Mutating an antibody Fv against a cyanobacterial DUF4332 protein

Target, a DUF4332 domain-containing protein from Cyanobacteriota (possibly one domain of it): MHYKPTPHRTNQPQRKGSAPARLKSANWLLSQLPGLSEPDQAKLRSLNITTTHQLLKTAWTATAREALATQLNLHLQHVQKWVALADLARVPSVGCQYNGLLLHAGVATVERLAQLQAGQLHRQILKLQVTMMQRPDLCPNAGEIAHWIQQAKLLVVYERQP

Starting Fv, with VH and VL each numbered sequentially: VH: EVQLVESGGGLVQPGGSLRLSCAASGYTISEYGMNWVRQAPGKGLEWVGMIYPSAGIIRYNQKFKDRFTISVDKSKNTLYLQMNSLRAEDTAVYYCARESKSGYLAYLEYWGQGTLVTVSS VL: DIQMTQSPSSLSASVGDRVTITCRASKTIFFGLAWYQQKPGKAPKLLIYSISNLASGVPSRFSGSGSGTDFTLTISSLQPEDFATYYCQQMLTFPLTFGQGTKVEIK

The predicted pose of the binder on its target:
Amino acid sequence: MHYKPTPHRTNQPQRKGSAPARLKSANWLLSQLPGLSEPDQAKLRSLNITTTHQLLKTAWTATAREALATQLNLHLQHVQKWVALADLARVPSVGCQYNGLLLHAGVATVERLAQLQAGQLHRQILKLQVTMMQRPDLCPNAGEIAHWIQQAKLLVVYERQP
Amino acid sequence: EVQLVESGGGLVQPGGSLRLSCAASGYTISEYGMNWVRQAPGKGLEWVGMIYPSAGIIRYNQKFKDRFTISVDKSKNTLYLQMNSLRAEDTAVYYCARESKSGYLAYLEYWGQGTLVTVSS
Amino acid sequence: DIQMTQSPSSLSASVGDRVTITCRASKTIFFGLAWYQQKPGKAPKLLIYSISNLASGVPSRFSGSGSGTDFTLTISSLQPEDFATYYCQQMLTFPLTFGQGTKVEIK
Repeated sequence: MHYKPTPHRTNQPQRKGSAPARLKSANWLLSQLPGLSEPDQAKLRSLNITTTHQLLKTAWTATAREALATQLNLHLQHVQKWVALADLARVPSVGCQYNGLLLHAGVATVERLAQLQAGQLHRQILKLQVTMMQRPDLCPNAGEIAHWIQQAKLLVVYERQP
Repeated sequence: EVQLVESGGGLVQPGGSLRLSCAASGYTISEYGMNWVRQAPGKGLEWVGMIYPSAGIIRYNQKFKDRFTISVDKSKNTLYLQMNSLRAEDTAVYYCARESKSGYLAYLEYWGQGTLVTVSS
Repeated sequence: DIQMTQSPSSLSASVGDRVTITCRASKTIFFGLAWYQQKPGKAPKLLIYSISNLASGVPSRFSGSGSGTDFTLTISSLQPEDFATYYCQQMLTFPLTFGQGTKVEIK
């Protein structure tokens, strides 16, 4: 599946509508991604890449990620991680707050997130947070995780439309 | 505005006890993780422990568990550190710090000015 | 327990110099790394959270990088107000642990 940016809308209140509003893919400044340093941001900025949507547009395919890493003298593994974080952050309820947690749990794309069962993902994340972090209070609840998955499904369906 | 003010430090003899206070303003203390961190003169930072009352979490550095107790008085919006059986190596500036959350992680964003505890004969 | 080891323990540099401080965790801490600045006689101040995210009001000359176990704080052009001691800290799991600190002195 090729990345296709969801049309960006200005934040205007929806007065009323007879059809459900489409979910907008969230767009973040690269400075908000966890683990993306200012020197690496400066390299990306030299190519006019300052947002997660711009990064995804530039580095959509495996070949494009390799080309970007070579062009900017970056480690490919870092570019792959940044792209995964940027992709996951497109889900508004995930954002830059939870994209790292999903990556840690082995979920690297919105497409994969959309395929998961909420209860199973919640149990996996809770087990990870209890065993490793000892902070169950920081674990997202099952309802939040179901919301992530619902939004991920909407983004995948939207991307397949002309 | 979040503010944290420690008090209760002073000179105490070995084997003595002391209770430190951390008065919080600008937020409800029970709704956040609150930490104690100490720093011996000329030395680095050492985590003492934390409490998050609404989450039912109390955690101690094992080094201090049997001598130090962390508590909160919600009515006074105040964090406490009760220190017993004090030793010379407990001489330090004691800071309280409030967590801020970024998704599934927390970090110490707000710090008090610290209060000095000196344990000496 | 996760040990945090900083290098160097101290350094001297001139205004305008690029300064690099490293921090190594004994186990992976994923994104659970923060950096603090402490000036003499003052409380620590949060500079960076989640490896690379600048805290509010922190100048852009500060940057954090790294992954897994190896992390770096960089000051791109040292200023007189950057004379301080710098600490890394893991916030992933208890007990929370700090590096031993790096003292930066201005020549």

All structures and binding effects here are model predictions, not experimental findings.

1. Problem: With the starting Fv as the template, what does VH p.Arg59Phe in CDR-H2 do? Solution: Predicted affinity falls sharply, and the template stays. Arg59 only grazes target Gln134, yet with a neutral aromatic ring in its place the Fv cannot be positioned reliably. So slight a contact does not explain so large a loss.

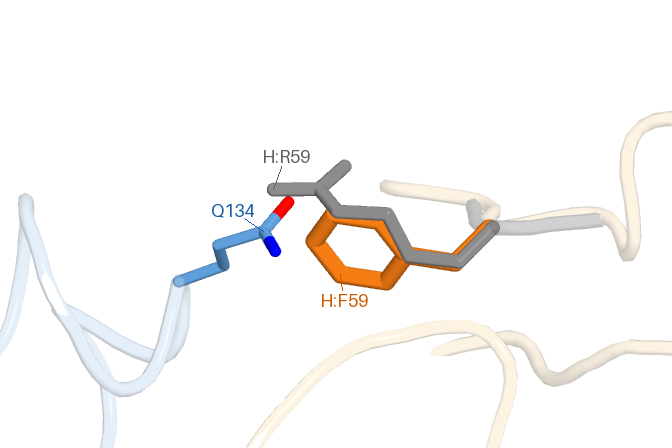
VH p.Arg59Phe overlaid on the template's pose near target Gln134, with the old side chain gray, the new one orange and target residues blue. Throughout, dashed lines are the polar contacts of just the one model drawn; the description keeps to bonds found in a majority of the models.

2. Problem: How does VH p.Ile57Met + p.Leu105Lys, in CDR-H2 and CDR-H3, fare? Solution: Computed binding goes far down. Met57 rests against target Asp137 as Ile57 does. Leu105 lies loosely by target Met133 and Leu138, whereas Lys105 brushes target Cys96 and Gln97. The pose shifts, making some contacts and breaking others, including both VH Tyr104 with target Gly100 and VL Ile51 with target Gly35. A charge may suit this hydrophobic spot poorly, but neither mutation is tested alone.

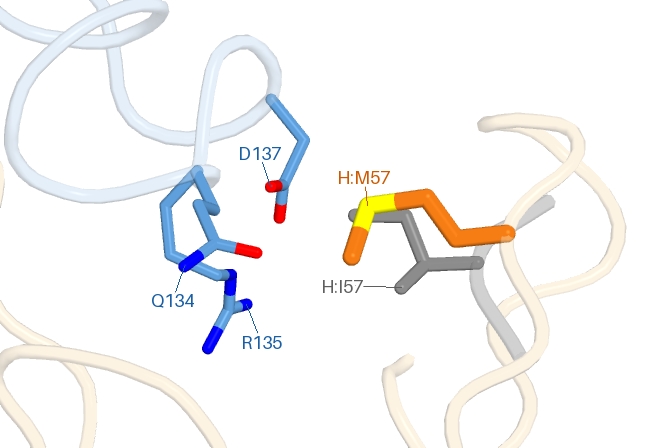
VH p.Ile57Met with target Gln134, Arg135 and Asp137.

3. Problem: What follows from VH p.Met50Phe + p.Ala55Tyr, both in CDR-H2? Solution: Predicted affinity holds about level, so neither is kept. Phe50 presses against target Arg135, which Met50 hardly reaches, and Tyr55 takes over the contact of Ala55 with target Asp137. VH Glu99 also comes close to Asp137, and repulsion between the two acids may offset the added packing.

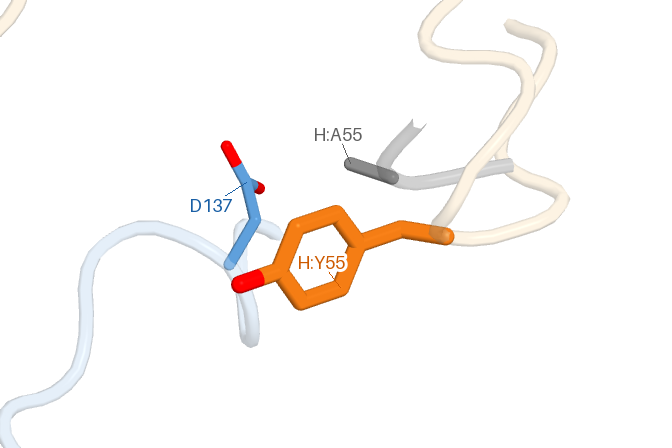
VH p.Ala55Tyr beside target Asp137.

4. Problem: What is the effect of VL p.Phe94Leu in CDR-L3? Solution: It is expected to help, and this mutant becomes the template. Phe94 lies against target Arg135 and has a backbone hydrogen bond to target Gln134. Leu94 instead nestles against target Met133 and Gln134, while VH Ile57 gains a contact with target Pro136. The smaller hydrophobic side chain may let this stretch of the target settle more snugly.

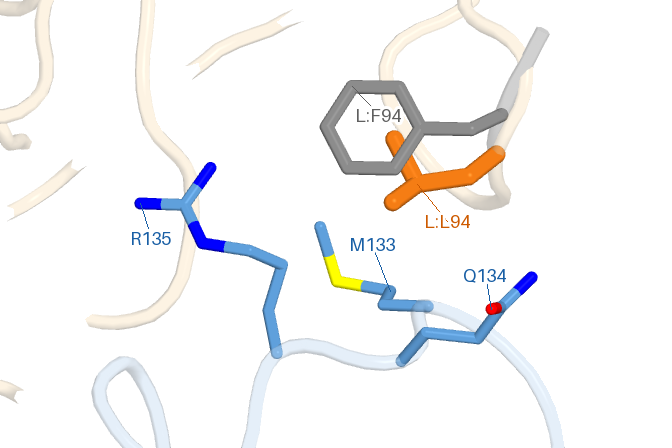
VL p.Phe94Leu with target Met133, Gln134 and Arg135.

5. Problem: How does VH p.Tyr104Phe in CDR-H3 compare with the new template? Solution: Computed binding goes down. Tyr104 sits against target Tyr98, Gly100 and Leu101; Phe104 keeps Tyr98 and Leu101 but trades Gly100 for target Met133. The mutation removes only a hydroxyl, so that group seems useful, although it shows no hydrogen bond to the target here.

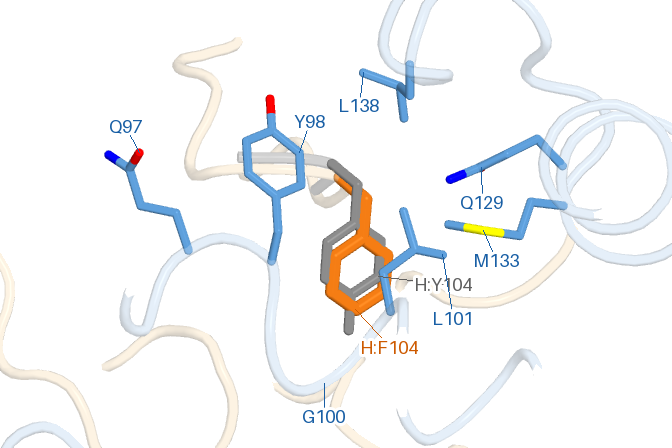
VH p.Tyr104Phe among target Tyr98, Gly100, Leu101 and Met133.

6. Problem: What happens with VH p.Arg59Glu in CDR-H2? Solution: The mutation is expected to hurt badly. In this template Arg59 leans on target Gln134 and hydrogen-bonds to its backbone. Glutamate reverses the charge and cannot donate that bond, and no dependable pose emerges. An acid may be unwelcome on the side of the Fv that faces target Asp137.

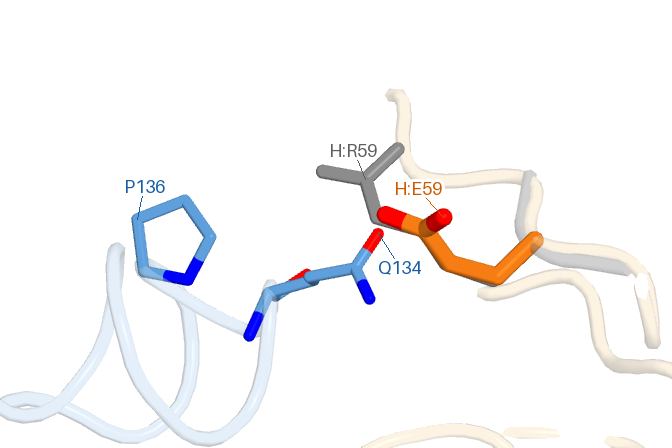
VH p.Arg59Glu overlaid on the template's pose near target Gln134 and Pro136.

7. Problem: Where does VL p.Ser52Arg in CDR-L2 leave the design? Solution: Predicted affinity falls. Ser52 skims the target loop from Leu33 to Gly35, whereas Arg52 reaches to target Gln32. VL Ser67 picks up target Gly35 and Leu36, but VL Ile51 loses Gly35 and VH Tyr104 loses target Gly100. The new contacts appear to be a poor exchange for the old.

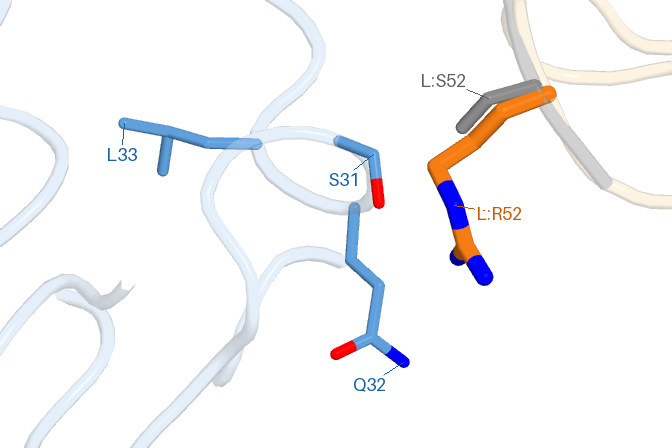
VL p.Ser52Arg near target Ser31, Gln32 and Leu33, with the old binder overlaid on the new pose.

8. Problem: What comes of VH p.Glu99Arg + VL p.Ser52Ile, in CDR-H3 and CDR-L2? Solution: Computed binding drops steeply. Glu99 forms a salt bridge with target Arg135, and Ser52 lightly touches target Leu33 to Gly35; the mutant's placement is too uncertain to assign contacts. Turning a salt bridge into two facing positive charges is a plausible cause, though Ile52 may contribute.

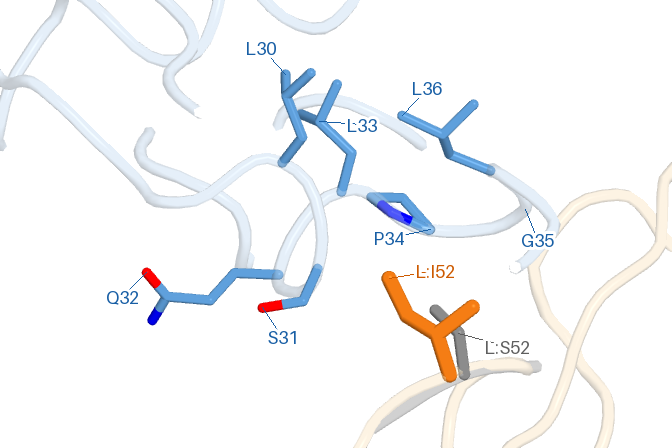
VL p.Ser52Ile overlaid on the template's pose beside target Leu30 to Leu36.

9. Problem: What does VL p.Thr93Ser in CDR-L3 do? Solution: Predicted affinity is essentially unchanged, and Thr93 stays. Its hydrogen bond to the backbone of target Met132 gives way to simple packing by Ser93, while VL Phe31 gains target Lys81. Either the bond is worth little or the new contacts make up for it.

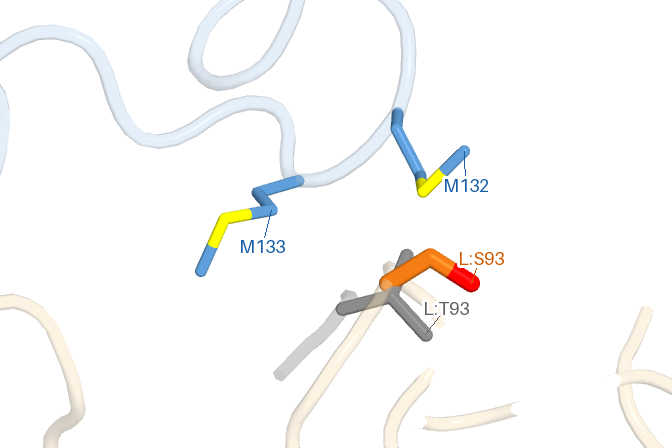
VL p.Thr93Ser with target Met132 and Met133.

10. Problem: How does VH p.Tyr52Phe + p.Ala55Lys in CDR-H2 fare? Solution: Computed binding goes up, and both mutations enter the template. Tyr52 and Ala55 each rest on target Asp137. Afterward Phe52 only brushes Asp137 and target Arg135, while Lys55 lies against Asp137. A positive charge beside this acid could be favorable, but no salt bridge appears and the credit belongs to the pair.

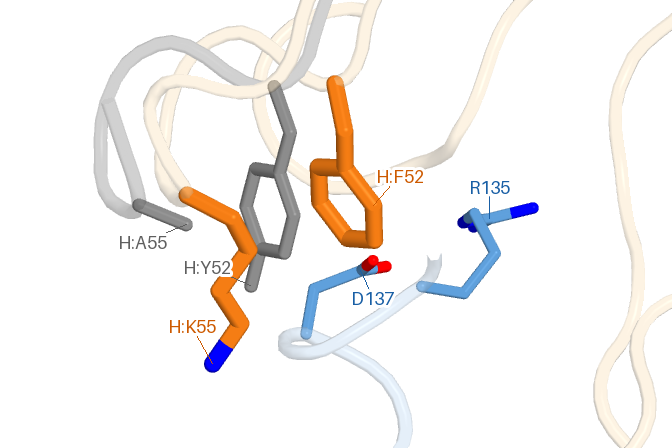
VH p.Tyr52Phe + p.Ala55Lys with target Arg135 and Asp137.

11. Problem: What is the result of VH p.Gly103Ser + VL p.Asn53Tyr, in CDR-H3 and CDR-L2? Solution: Together they are expected to hurt greatly. Gly103 has a backbone hydrogen bond to target Gln97 that Ser103 lacks, although VH Ser102 now supplies one. Asn53 skirts target Ser31 to Pro34, and Tyr53 makes only faint contact with target Gln32 and Cys96. VH Lys101 loses target Leu138, and VL Ser52 loses its packing on target Gly35. Either larger residue could be unsettling its loop.

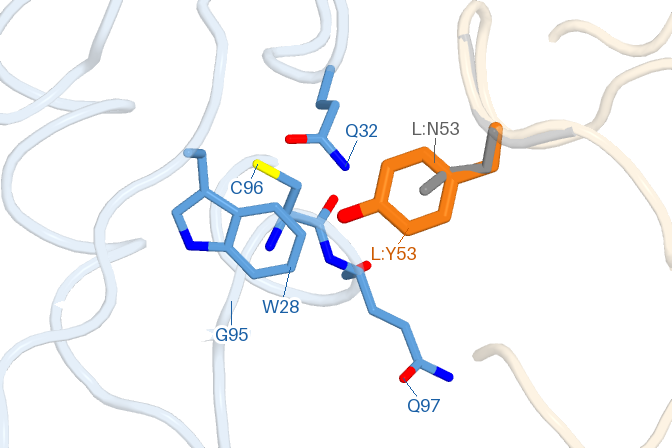
VL p.Asn53Tyr near target Gln32, Cys96 and Gln97, with the old binder overlaid on the new pose.

12. Problem: What changes with VL p.Thr93Val in CDR-L3? Solution: Computed binding stays about the same, and so does the template. Valine has threonine's shape without its hydroxyl, and it touches target Met132 without the hydrogen bond to that residue's backbone. Taken with the serine mutant, this suggests the bond is dispensable.

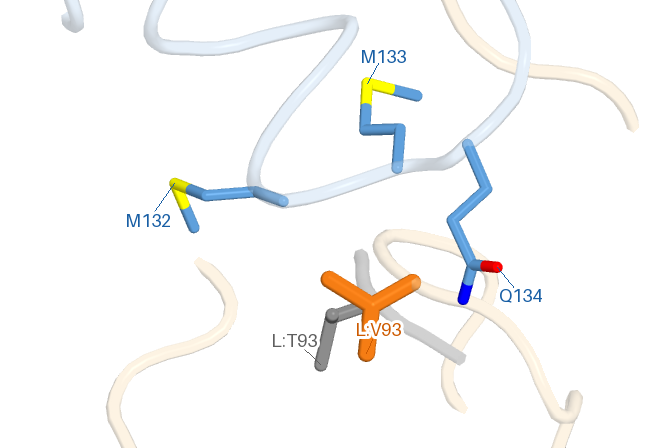
VL p.Thr93Val with target Met132, Met133 and Gln134.

13. Problem: How does VL p.Phe31Ile + p.Ser52Thr, in CDR-L1 and CDR-L2, compare? Solution: Predicted affinity falls. Phe31 fills a largely hydrophobic patch of target Pro34, Leu85, Gly100 and Leu103, while Ile31 reaches only Pro34 and target Gln97. Ser52 now hydrogen-bonds to the backbone of target Gly35 and Leu36, but Thr52 merely grazes target Ser31 and Gln32 as the pose shifts. Both sites lose their hold, so the blame cannot be divided.

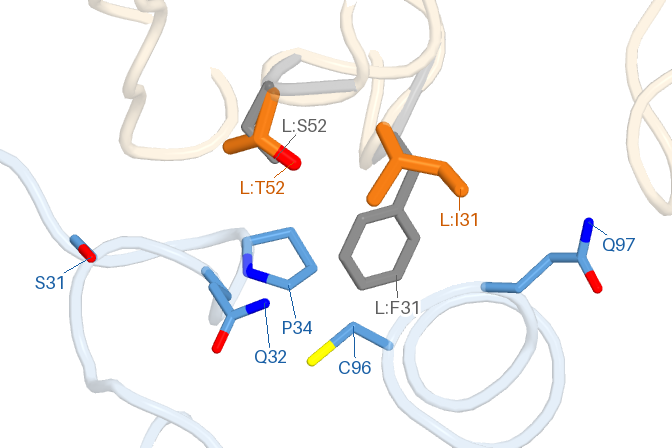
VL p.Phe31Ile + p.Ser52Thr near target Ser31, Gln32, Pro34 and Gln97, with the old binder overlaid on the new pose.

14. Problem: What does VH p.Tyr104Phe do in the current template? Solution: It is again expected to hurt. Both rings lie against target Gly100, Leu101 and Met133, so the contacts do not explain the loss. The repeat nonetheless strengthens the case for the hydroxyl.

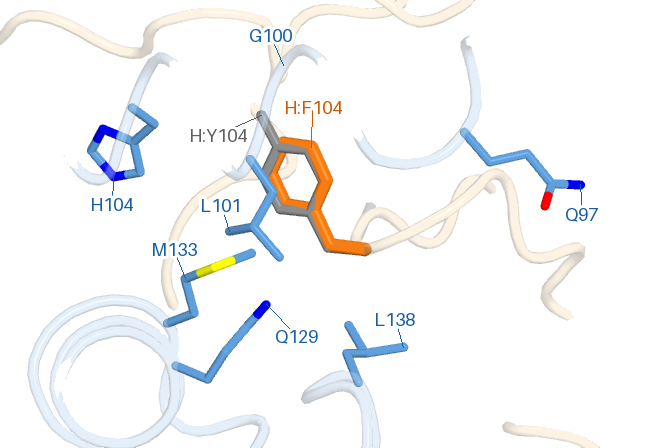
VH p.Tyr104Phe with target Gly100, Leu101, His104 and Met133.

15. Problem: What follows from VH p.Arg59Ser + VL p.Ser52Tyr, in CDR-H2 and CDR-L2? Solution: Predicted affinity is little changed, and neither is kept. Ser59 gives up the hydrogen bond from Arg59 to the backbone of target Gln134. Tyr52 replaces the hydrogen bonds of Ser52 with packing along target Gly35, Leu36 and Ser37, and VH Ser102 and Tyr104 gain backbone bonds to target Gln97. Gains and losses may cancel, but evidently neither Arg59 nor a small residue at VL 52 is indispensable.

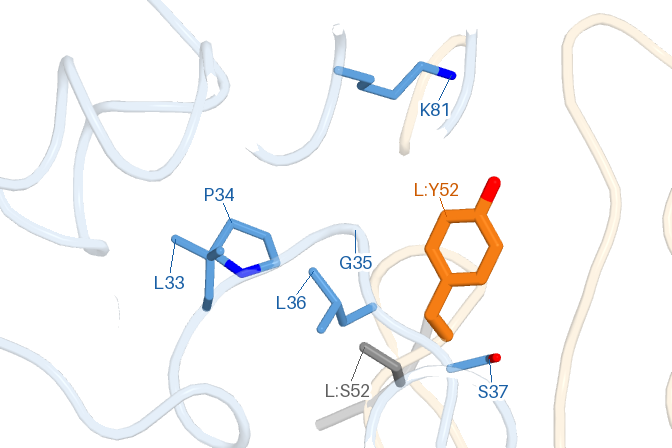
VL p.Ser52Tyr along target Gly35, Leu36 and Ser37.

16. Problem: What is the effect of VH p.Ala106Arg in CDR-H3? Solution: Predicted affinity rises, making this mutant the template. Arg106 contacts target Leu138, as Ala106 does, with no new salt bridge. Nearby, VH Ser102 and Tyr104 gain hydrogen bonds to target Gln97, and Tyr104 adds one to target His104. VH Lys101 loses Leu138, and VH Arg59 and VL Leu94 lose contacts with target Gln134. The benefit may be indirect, through a better seating of CDR-H3.

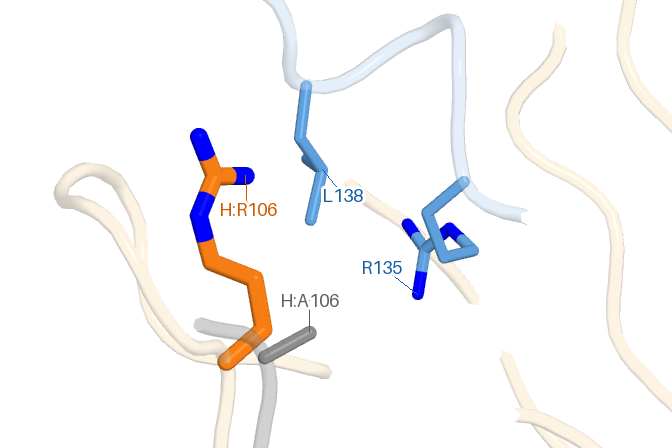
VH p.Ala106Arg with target Arg135 and Leu138.

17. Problem: How does VH p.Arg59Asp + VL p.Phe31Gln, in CDR-H2 and CDR-L1, fare? Solution: Computed binding goes sharply down. Asp59, like Arg59, scarcely meets target Gln134. Phe31 is lodged among target Pro34, Lys81, Leu85, Gly100 and Leu103, whereas polar Gln31 only skims the edge of that patch. VH Glu99 also nears the like charge of target Asp137. Lost hydrophobic packing and the added acid are both plausible causes.

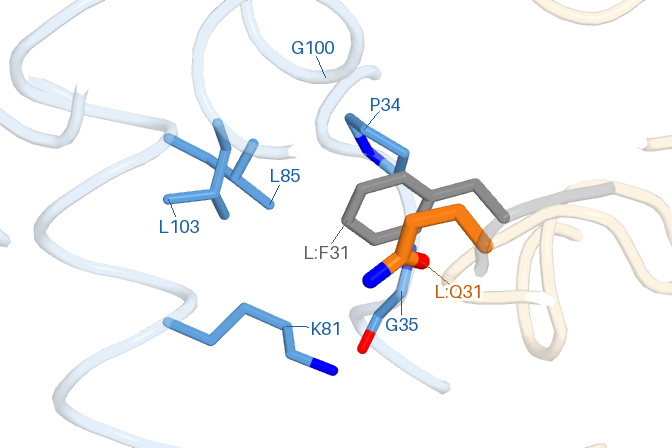
VL p.Phe31Gln with target Pro34, Lys81, Leu85, Gly100 and Leu103.

The best design is mutant 16, which carries VH p.Tyr52Phe + p.Ala55Lys + p.Ala106Arg and VL p.Phe94Leu. Its interface is modelled with confidence, and its predicted binding is far better than that of the starting Fv.

Final Fv: VH: EVQLVESGGGLVQPGGSLRLSCAASGYTISEYGMNWVRQAPGKGLEWVGMIFPSKGIIRYNQKFKDRFTISVDKSKNTLYLQMNSLRAEDTAVYYCARESKSGYLRYLEYWGQGTLVTVSS VL: DIQMTQSPSSLSASVGDRVTITCRASKTIFFGLAWYQQKPGKAPKLLIYSISNLASGVPSRFSGSGSGTDFTLTISSLQPEDFATYYCQQMLTLPLTFGQGTKVEIK

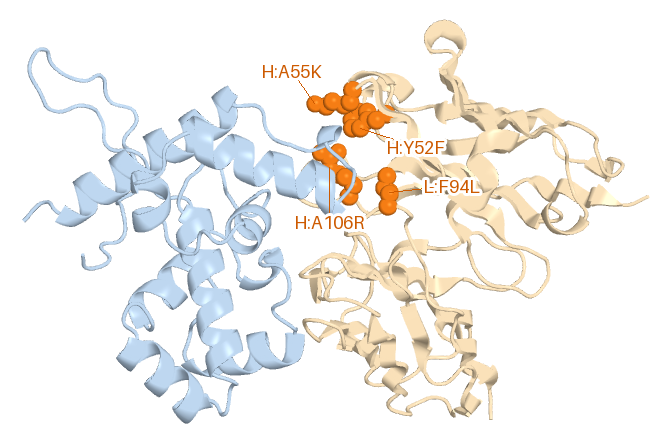
The final complex, with the target pale blue, the binder pale orange and the side chains that differ from the start as orange spheres.

For this target, the predictions favor two aromatic anchors: tyrosine rather than phenylalanine at VH 104, against target Gly100, Leu101, His104 and Met133, and phenylalanine at VL 31, against target Pro34, Leu85 and Leu103. Along target Met132 to Leu138, they favor leucine at VL 94, an acid at VH 99 to pair with Arg135, arginine at VH 106, and VH Phe52 together with Lys55 near Asp137. Small polar residues at VL 50, 52 and 53 hydrogen-bond to the backbone of the target loop around Gly35, while VL 93 accepts threonine, serine or valine.

The predictions disfavor phenylalanine or glutamate at VH 59 and arginine at VL 52. On the weaker evidence of paired mutations, they also argue against aspartate at VH 59, a positive charge at VH 99 or 105, removing the ring at VL 31, and enlarging VH Gly103 and VL Asn53 together.